Designing a minibinder against a possible Clostridium sigma factor

The target is a possible sigma factor from Clostridium, and the sequence used here may be just one domain of it.

Target sequence: MRNGCKEMERLLWDYRNIKAEIKNLELEIEASKENYEGLIAVSYKEKTAATNKFNSVVENEVLTRENKVLNLEKRKRIKEIQIEKVDNAIDTLSDNERRIIELRYFYRLQFKQISERLNLNETYCMQLKSKTLYKLETLVFI

The binding site is almost entirely helical and mixes hydrophobic side chains with charged ones. The design set against it is a 92-residue minibinder.

Starting sequence: QKGNSHFYRLYLLTNRFEALMDQLAALEKRARDGGATEADIEEAKRLAAEIQEVLEQIDIAERLVEADEDEEEEEEEEEEEEEEEEEEEEED

A model of the two together, with the target as the first chain:
């Protein structure tokens, strides 16, 4: 059913944000490499013993196994995989299918605007978008 | 291969990981600003354990996604001994 494509739609709506997040992560990774090697001073004055215990738990269980840089690189790699899967799926589409997806999800146009740009019937554009979305869901998630 | 894709599992795990990291960041901020309570320490332990488990699952899923891609390039190489029993990489 059409509602079974909610995850694919979410990924398409987020596509450009995900690409921007990858770029931001690249910058943060570079900054963290300089700060990490520069021995950035951390807050050493805690207010209570419980606060010292809390910081110790986080450092022992999360931060010592998850170097800040390694966590950022993992997040970036996962987002890159998401983009790669979407790009590969979009590459299989016909020209009309691709344009409708791009105009709808990346440029956020309404179907009236899409139909005018493509010189197609508006209802046809809506139907083709639905069929294309199902195709993309199959290629990416199934 | 549909519905059982390693990518779909990786996608779901990634969403869970980010939600957990957001919760930890919020807890860390609260602890720094107002000092940590005993409940904060217990919650930090619970979050850390869950984050660790999710990261292990992500590592496995990521390697499986990459292995599928490598298999397509090596197709004739059966060096991994991977049982080759024609697991039927077909759609469900």
């Amino acid at each position: 059913m059409r509602n079974g494509c909610k995850e694919m739609e979410r990924l398409l709506w987020d596509y450009r944000n995900i690409k921007a997040e990858i770029k931001n992560l690249e910058l943060e990774i570079e900054a963290s490499k300089e700060n990490y090697e520069g021995l950035i001073a951390v807050s050493y004055k805690e207010k209570t013993a419980a606060t010292n215990k809390f910081n110790s738990v986080v450092e022992n269980e999360v931060l010592t196994r998850e170097n800040k840089v390694l966590n950022l690189e993992k997040r970036k790699r996962i987002k890159e995989i998401q983009i790669e899967k979407v790009d590969n799926a979009i590459d299989t589409l016909s020209d009309n299918e691709r344009r409708i997806i791009e105009l709808r999800y990346f440029y956020r146009l309404q179907f009236k605007q899409i139909s005018e740009r493509l010189n197609l019937n508006e209802t046809y554009c809506m139907q083709l978008k639905s069929k294309t979305l199902y195709k993309l869901e199959t290629l990416v998630f199934i | 291969q549909k519905g059982n894709s390693h990518f779909y599992r990786l996608y779901l795990l990634t969403n869970r990981f980010e939600a957990l990291m957001d919760q930890l960041a919020a807890l860390e901020k609260r602890a720094r600003d107002g000092g940590a309570t005993e409940a904060d320490i217990e919650e930090a332990k619970r979050l850390a354990a869950e984050i660790q488990e999710v990261l292990e699952q992500i590592d496995i899923a990521e390697r499986l996604v990459e292995a599928d891609e490598d298999e397509e390039e090596e197709e004739e190489e059966e060096e991994e001994e991977e049982e080759e029993e024609e697991e039927e990489e077909e759609e469900d």

Two binder helices reach from target Phe54, past Lys74, Ile78 and Ile81, to Phe141. All structures and effects on binding described here come from computational prediction, and none from laboratory measurement. Each mutant carries substitutions in the binder and is compared with the running best from which it is made.

Q: What do Q1S, R32E and I41T do together? Binder Gln1 grazes target Ile142, binder Arg32 has no lasting partner, and Ile41, in the binder's second helix, rests against target Ala50, Lys53 and Phe54.

A: The mutant ranks higher and becomes the running best. Binder Thr41 keeps target Lys53 and Phe54 and trades Ala50 for Val57, while contacts at the other substituted positions are unchanged. Binder Lys2 gains salt bridges to target Glu7 and Glu137, which may help, though no single substitution can be credited.

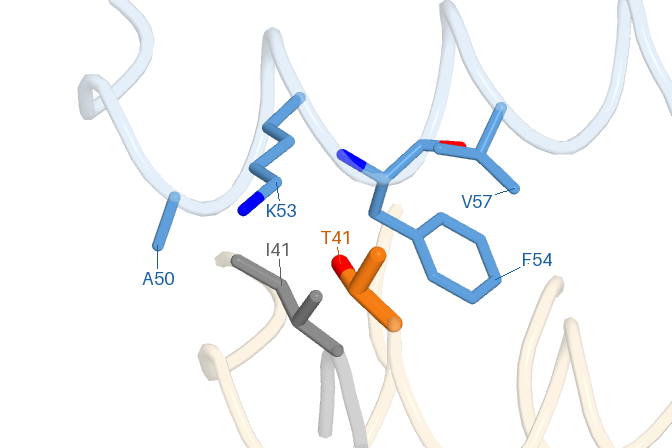
I41T beside target Ala50, Lys53, Phe54 and Val57, with the old side chain gray, the new one orange and target residues blue. Only one of the repeated predictions is pictured each time, with dashes for its possible hydrogen bonds; some don't hold up in repeat predictions, and the text doesn't count them.

Q: How do E38M, D40E and E62A fare in the second helix? Binder Glu38 pairs with target Lys53, binder Asp40 lies against target Phe54, and binder Glu62 forms a salt bridge to target Lys74 while touching Ile81.

A: The modelled interface deteriorates. Both salt bridges disappear, and binder Glu40 and Ala62 only brush the target. Giving up charge pairs without adding packing is a likely cause.

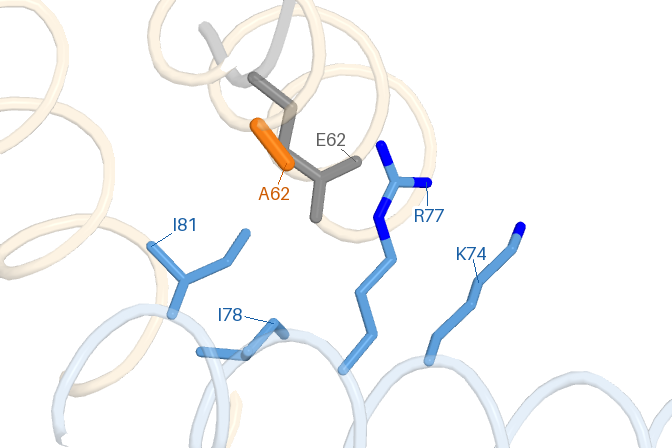
E62A with target Lys74, Arg77, Ile78 and Ile81.

Q: What follows from K2Q, T41I and K45A? Binder Lys2 bridges to target Glu7 and Glu137, binder Thr41 meets target Lys53, Phe54 and Val57, and binder Lys45 also touches that valine.

A: This mutant ranks lower. Binder Gln2 and Ala45 make no lasting contact, and the restored isoleucine retains only target Phe54. Losses at both ends of the interface may contribute.

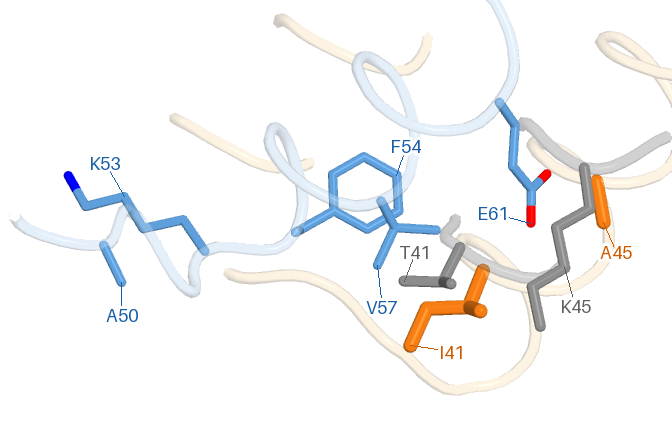
T41I and K45A with target Ala50, Lys53, Phe54, Val57 and Glu61.

Q: Binder Leu27, in the first helix, leans on target Phe54, and binder Glu38 pairs with target Lys53. What happens with L27A and E38L?

A: The pair is expected to reduce affinity. Neither new side chain engages the target, and binder Lys2 loses its salt bridges. Both mutants lacking binder Glu38 rank lower, hinting that its charge helps in this pose, but neither changes it alone.

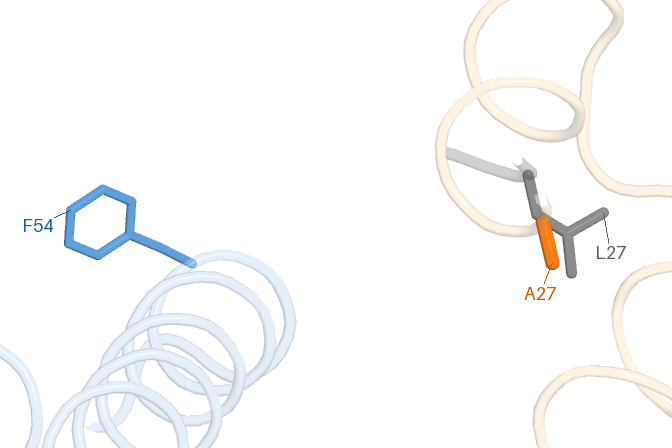
L27A next to target Phe54.

Q: What about L27V and E28K, at neighbouring first-helix positions that both touch target Phe54?

A: The mutant ranks far worse. It cannot be placed reliably on the target, so there are no new contacts to explain the drop or to separate the shorter side chain from the charge reversal.

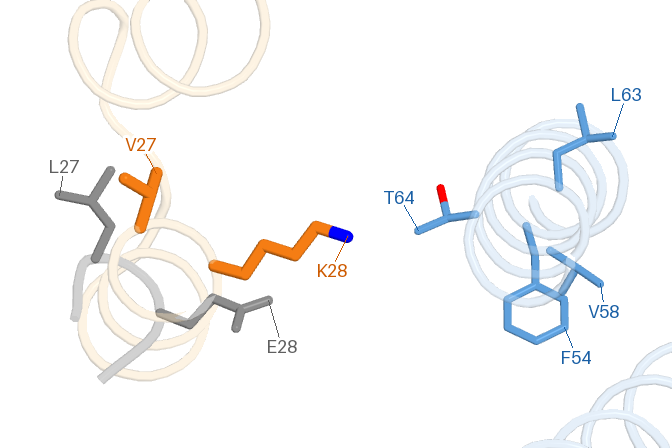
L27V and E28K with target Phe54, Val58, Leu63 and Thr64.

Q: How does the design respond to T14I and T37L? Thr14, in the binder's first helix, sits against target Ile78, and Thr37, in a binder loop, skims target Ala50.

A: It ranks lower. Binder Ile14 reaches target Arg75 as well as Ile78, but binder Leu37 finds no partner. Binder Lys2 loses its bridge to target Glu7, and binder Leu10 leaves target Ile81, which may outweigh the added contact.

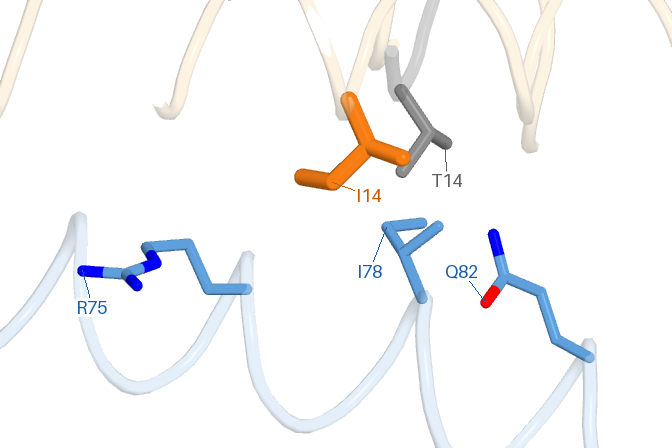
T14I with target Arg75, Ile78 and Gln82.

Q: What comes of L55N and D92S? Leu55, in the binder's second helix, lightly contacts target Asn71 and Lys74, while the binder's terminal Asp92 has no regular partner.

A: The ranking is about the same, and neither substitution is kept. Binder Asn55 settles against target Lys74 and binder Ser92 stays free, so a polar side chain seems tolerated at position 55.

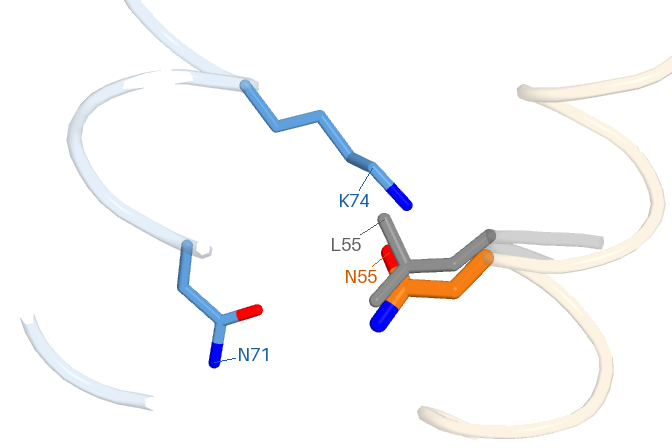
L55N with target Asn71 and Lys74.

Q: Glu18, in the binder's first helix, forms salt bridges to target Arg75 and Lys79, and Ala44, in its second, touches target Phe54. What do E18M and A44N do?

A: The modelled interface deteriorates sharply, leaving no dependable placement. Methionine cannot balance the target's positive charges, and asparagine puts a larger, polar group beside an aromatic ring. Either could be responsible.

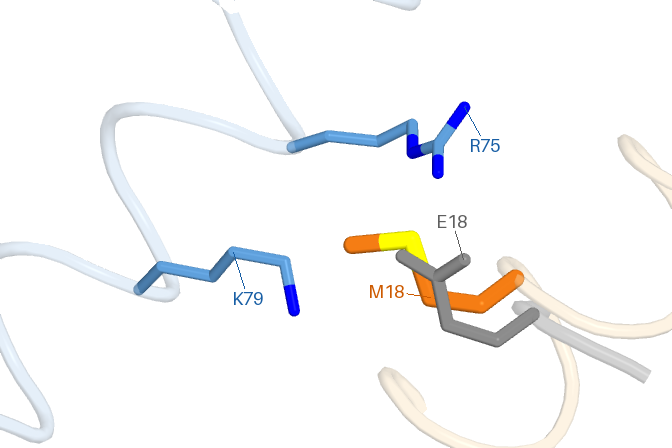
E18M with target Arg75 and Lys79.

Q: What if K2Q accompanies L27V and E28K? Binder Lys2 pairs with target Glu7 and Glu137, and binder Leu27 and Glu28 lie against target Phe54.

A: The result ranks worse than the running best. Binder Val27 and Lys28 still reach target Phe54, so that pair does not always prevent a modelled complex. Binder Gln2 lacks the lysine's salt bridges, plausibly part of the cost.

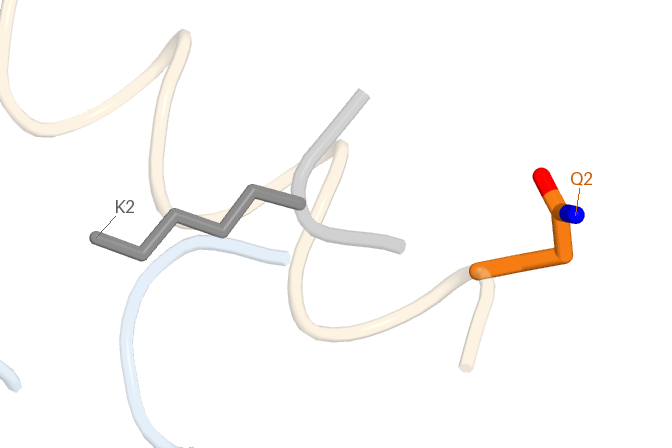
K2Q, with the old binder laid onto the new pose and no target residue near enough to draw.

Q: How do L55N and E62L behave together? Binder Leu55 grazes target Asn71 and Lys74, and binder Glu62 bridges to target Lys74 and touches Ile81.

A: The mutant ranks far higher, and both substitutions enter the running best. Binder Asn55 hydrogen-bonds to target Lys74, while binder Leu62 lies against that lysine and target Ile78. The pose shifts: binder Lys2 gives up its salt bridges, binder Ser5 loses its hydrogen bond to the backbone of target Phe141, and binder Asn4 gains one to the backbone of target Leu139.

Leucine probably suits the nonpolar surface formed by an isoleucine and a lysine's hydrocarbon stem. Since L55N made little difference earlier, the gain may come from E62L or from the two acting together.

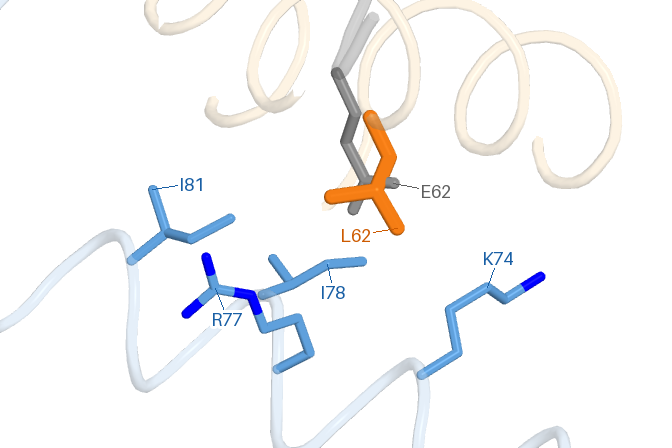
E62L with target Lys74, Arg77, Ile78 and Ile81.

Q: What is the effect of S1F, F7S and Y11K? Binder Ser1 brushes target Ile142. In the first helix, binder Phe7 nestles among target Ile81, Gln82, Lys85, Val140 and Phe141, and binder Tyr11 meets target Glu7, Leu11, Gln82 and Phe141, hydrogen-bonding to the leucine's backbone.

A: A large reduction in affinity is expected, and the binder's position becomes uncertain. Replacing well-embedded aromatic rings with a small polar group and a charged one probably removes central packing, although S1F may contribute.

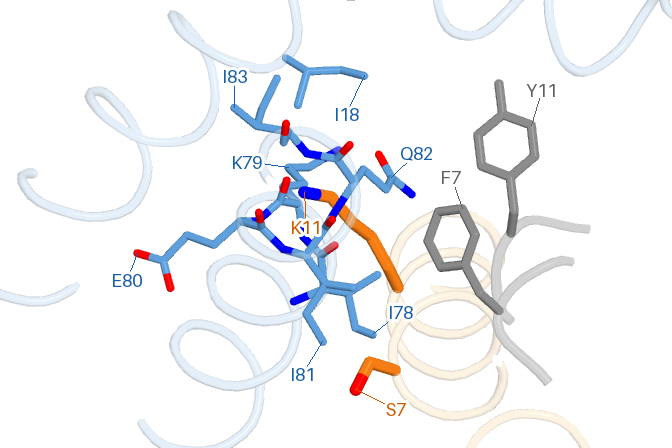
F7S and Y11K laid onto the earlier design's pose, with target residues including Ile78, Ile81 and Gln82.

Q: And F7W, Y8H and L10Y? Binder Phe7 sits in the patch around target Ile81 and Phe141, binder Tyr8 touches target Glu7 and Phe141, and binder Leu10 meets target Ile78.

A: This combination ranks much lower. In a shifted pose, binder Trp7 keeps only target Ile81 and Lys85, binder His8 disengages, and binder Tyr10 moves to target Ile81. Binder Phe17 gains contacts, but binder Asn4 and Tyr11 lose their hydrogen bonds to the target backbone. The bulkier rings may push the helix out of register.

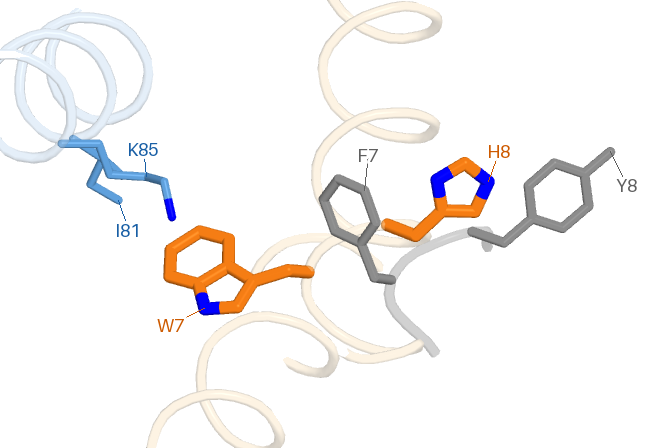
F7W and Y8H with target Ile81 and Lys85, the old binder laid onto the new pose.

Q: Where do S5D, Y8L and L62Q lead? Binder Ser5 skims target Phe141, binder Tyr8 contacts target Glu7 and Phe141, and binder Leu62 rests on target Lys74 and Ile78.

A: The modelled interface deteriorates. Binder Asp5 has no partner, binder Leu8 keeps only target Phe141, and binder Gln62 only target Ile78. Binder Asn55 also loses its hydrogen bond, so reduced contact with target Lys74 may be part of the reason.

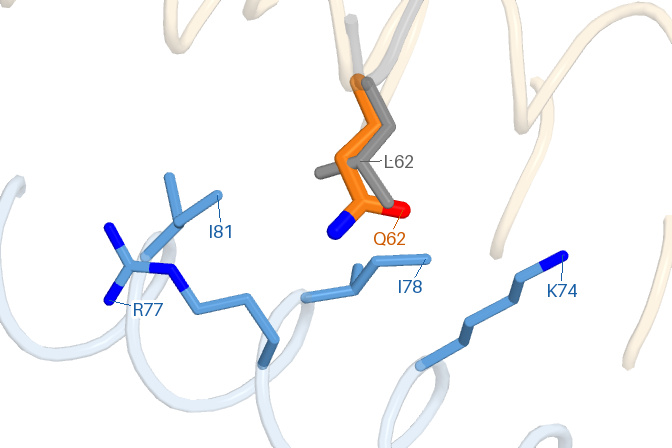
L62Q with target Lys74, Arg77, Ile78 and Ile81.

Q: In the first helix, binder Met21 touches target Val62, and binder Leu27 touches target Phe54. What happens with M21R and L27V?

A: The ranking hardly moves, and the running best stands. Binder Arg21 lies near the like-charged target Arg75, and binder Val27 falls out of contact. Both look unfavorable, so the contacts do not explain the tolerance.

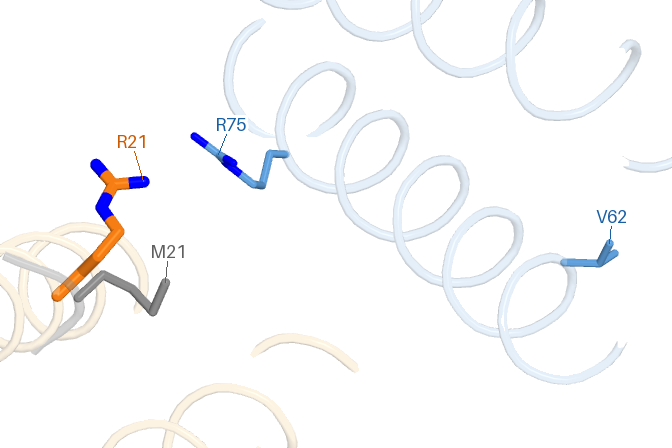
M21R with target Val62 and Arg75.

Q: What if M21R is paired with A48V? Binder Met21 meets target Val62, and Ala48, in the binder's second helix, meets target Glu61.

A: Expected affinity is essentially unchanged, and the mutant is set aside. The arginine again approaches target Arg75, while binder Val48 makes no lasting contact. The original contacts may simply contribute little.

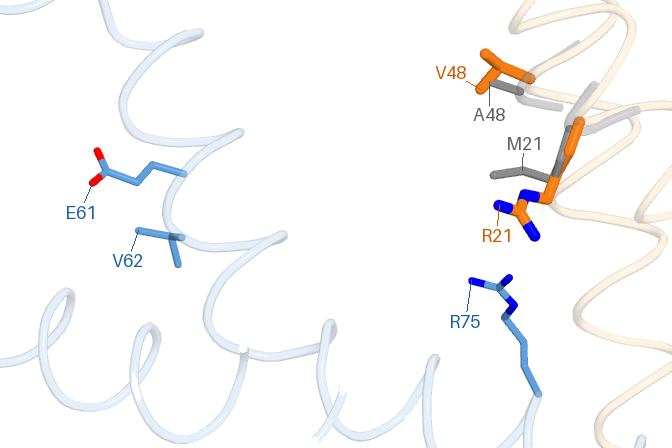
M21R and A48V with target Glu61, Val62 and Arg75.

Q: How do D59Y and L62H fare? In the second helix, binder Asp59 forms a salt bridge to target Lys74, and binder Leu62 lies against target Lys74 and Ile78.

A: They rank far worse. Binder Tyr59 has no stable partner, binder His62 turns to target Arg77 and Ile81, and binder Glu69 loses its bridge to that arginine. Neither substituted position now holds target Lys74, a likely cause that cannot be assigned to just one of them.

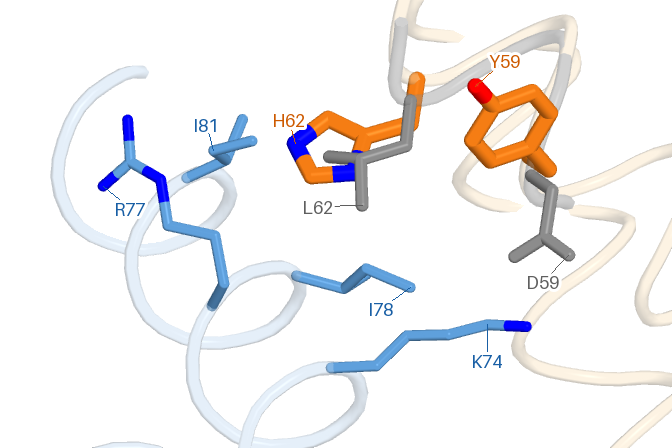
D59Y and L62H with target Lys74, Arg77, Ile78 and Ile81.

Q: What do Y8L and Y11H bring? Both binder tyrosines touch target Glu7 and Phe141, and Tyr11 also meets target Gln82 and hydrogen-bonds to the backbone of target Leu11.

A: The modelled interface deteriorates greatly. Binder His11 hydrogen-bonds to target Glu7 and Gln82 but lacks the backbone bond, and binder Leu8 retains only target Phe141. The new polar contacts apparently cannot replace the reach and surface of the tyrosines.

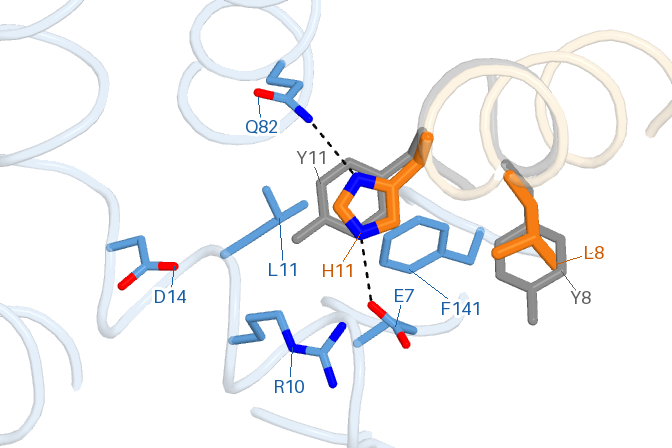
Y8L and Y11H with target residues including Glu7, Leu11, Gln82 and Phe141.

Q: Binder Leu27 contacts target Phe54, and binder Ala48 contacts target Glu61. What results from L27V with A48V?

A: The mutant ranks about level and is not carried forward. Binder Val27 keeps target Phe54, and binder Val48 touches target Glu61 and Val62. These modest hydrophobic exchanges seem to fit without adding much.

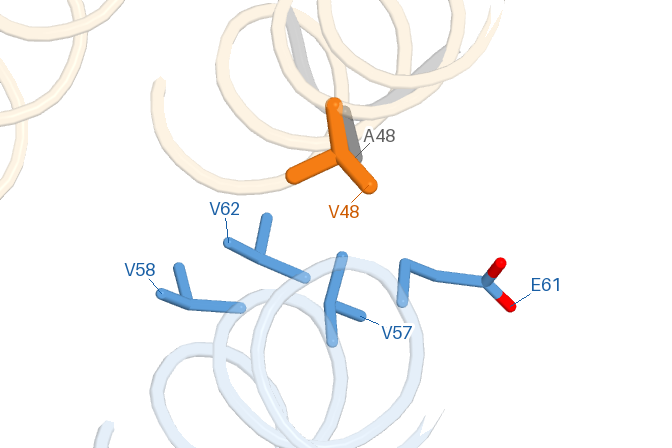
A48V with target Val57, Val58, Glu61 and Val62.

Q: What about E28K and D40M? Binder Glu28 rests against target Phe54, which binder Asp40 only grazes.

A: The modelled interface is about as good as before, so the running best stays. Neither new side chain holds the target, and binder Phe7 adds a contact with target Leu11. Both positions appear peripheral in this pose.

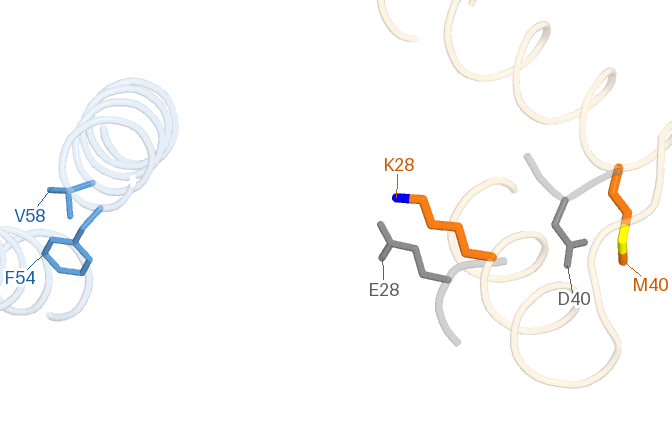
E28K and D40M with target Phe54 and Val58.

The best design overall carries Q1S, R32E, I41T, L55N and E62L. It ranks far higher than the start, and its interface is predicted with confidence.

Final sequence: SKGNSHFYRLYLLTNRFEALMDQLAALEKRAEDGGATEADTEEAKRLAAEIQEVNEQIDIALRLVEADEDEEEEEEEEEEEEEEEEEEEEED

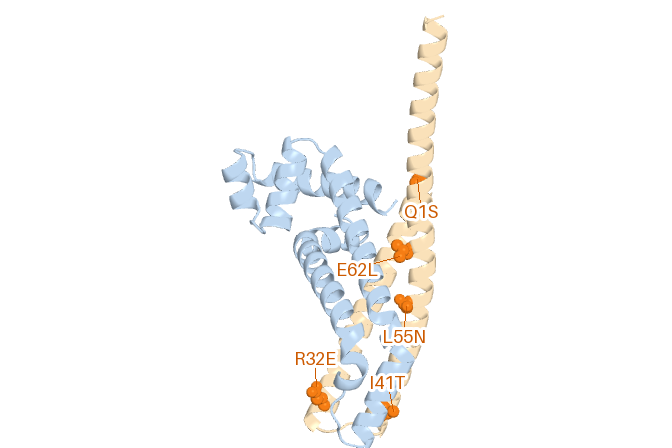
The final complex, with the target pale blue, the binder pale orange and side chains that differ from the start as orange spheres.

On the binder's first helix, the predictions favor an aromatic cluster of Phe7, Tyr8 and Tyr11 around target Phe141, with hydrogen bonds from binder Asn4 and Tyr11 to the target backbone. On the second helix, they favor surrounding target Lys74 with a hydrogen-bonding Asn55, an acidic Asp59 and a hydrophobic Leu62 that also covers target Ile78. Further acidic side chains meet the target's positive charges: binder Glu18 pairs with target Lys79, and binder Glu66 and Glu69 with target Arg77.

Binder positions 21, 27, 28, 40 and 48 tolerate the substitutions tried in the final pose, although mutants altering 27 and 28 rank worse before the shift. The predictions argue against reshaping the aromatic cluster, placing alanine or a polar residue at 62, removing the acid at 18 or 59, or putting asparagine at 44 beside target Phe54. Because these substitutions all come in combinations, the advice is firmer for each group of contacts than for any single residue.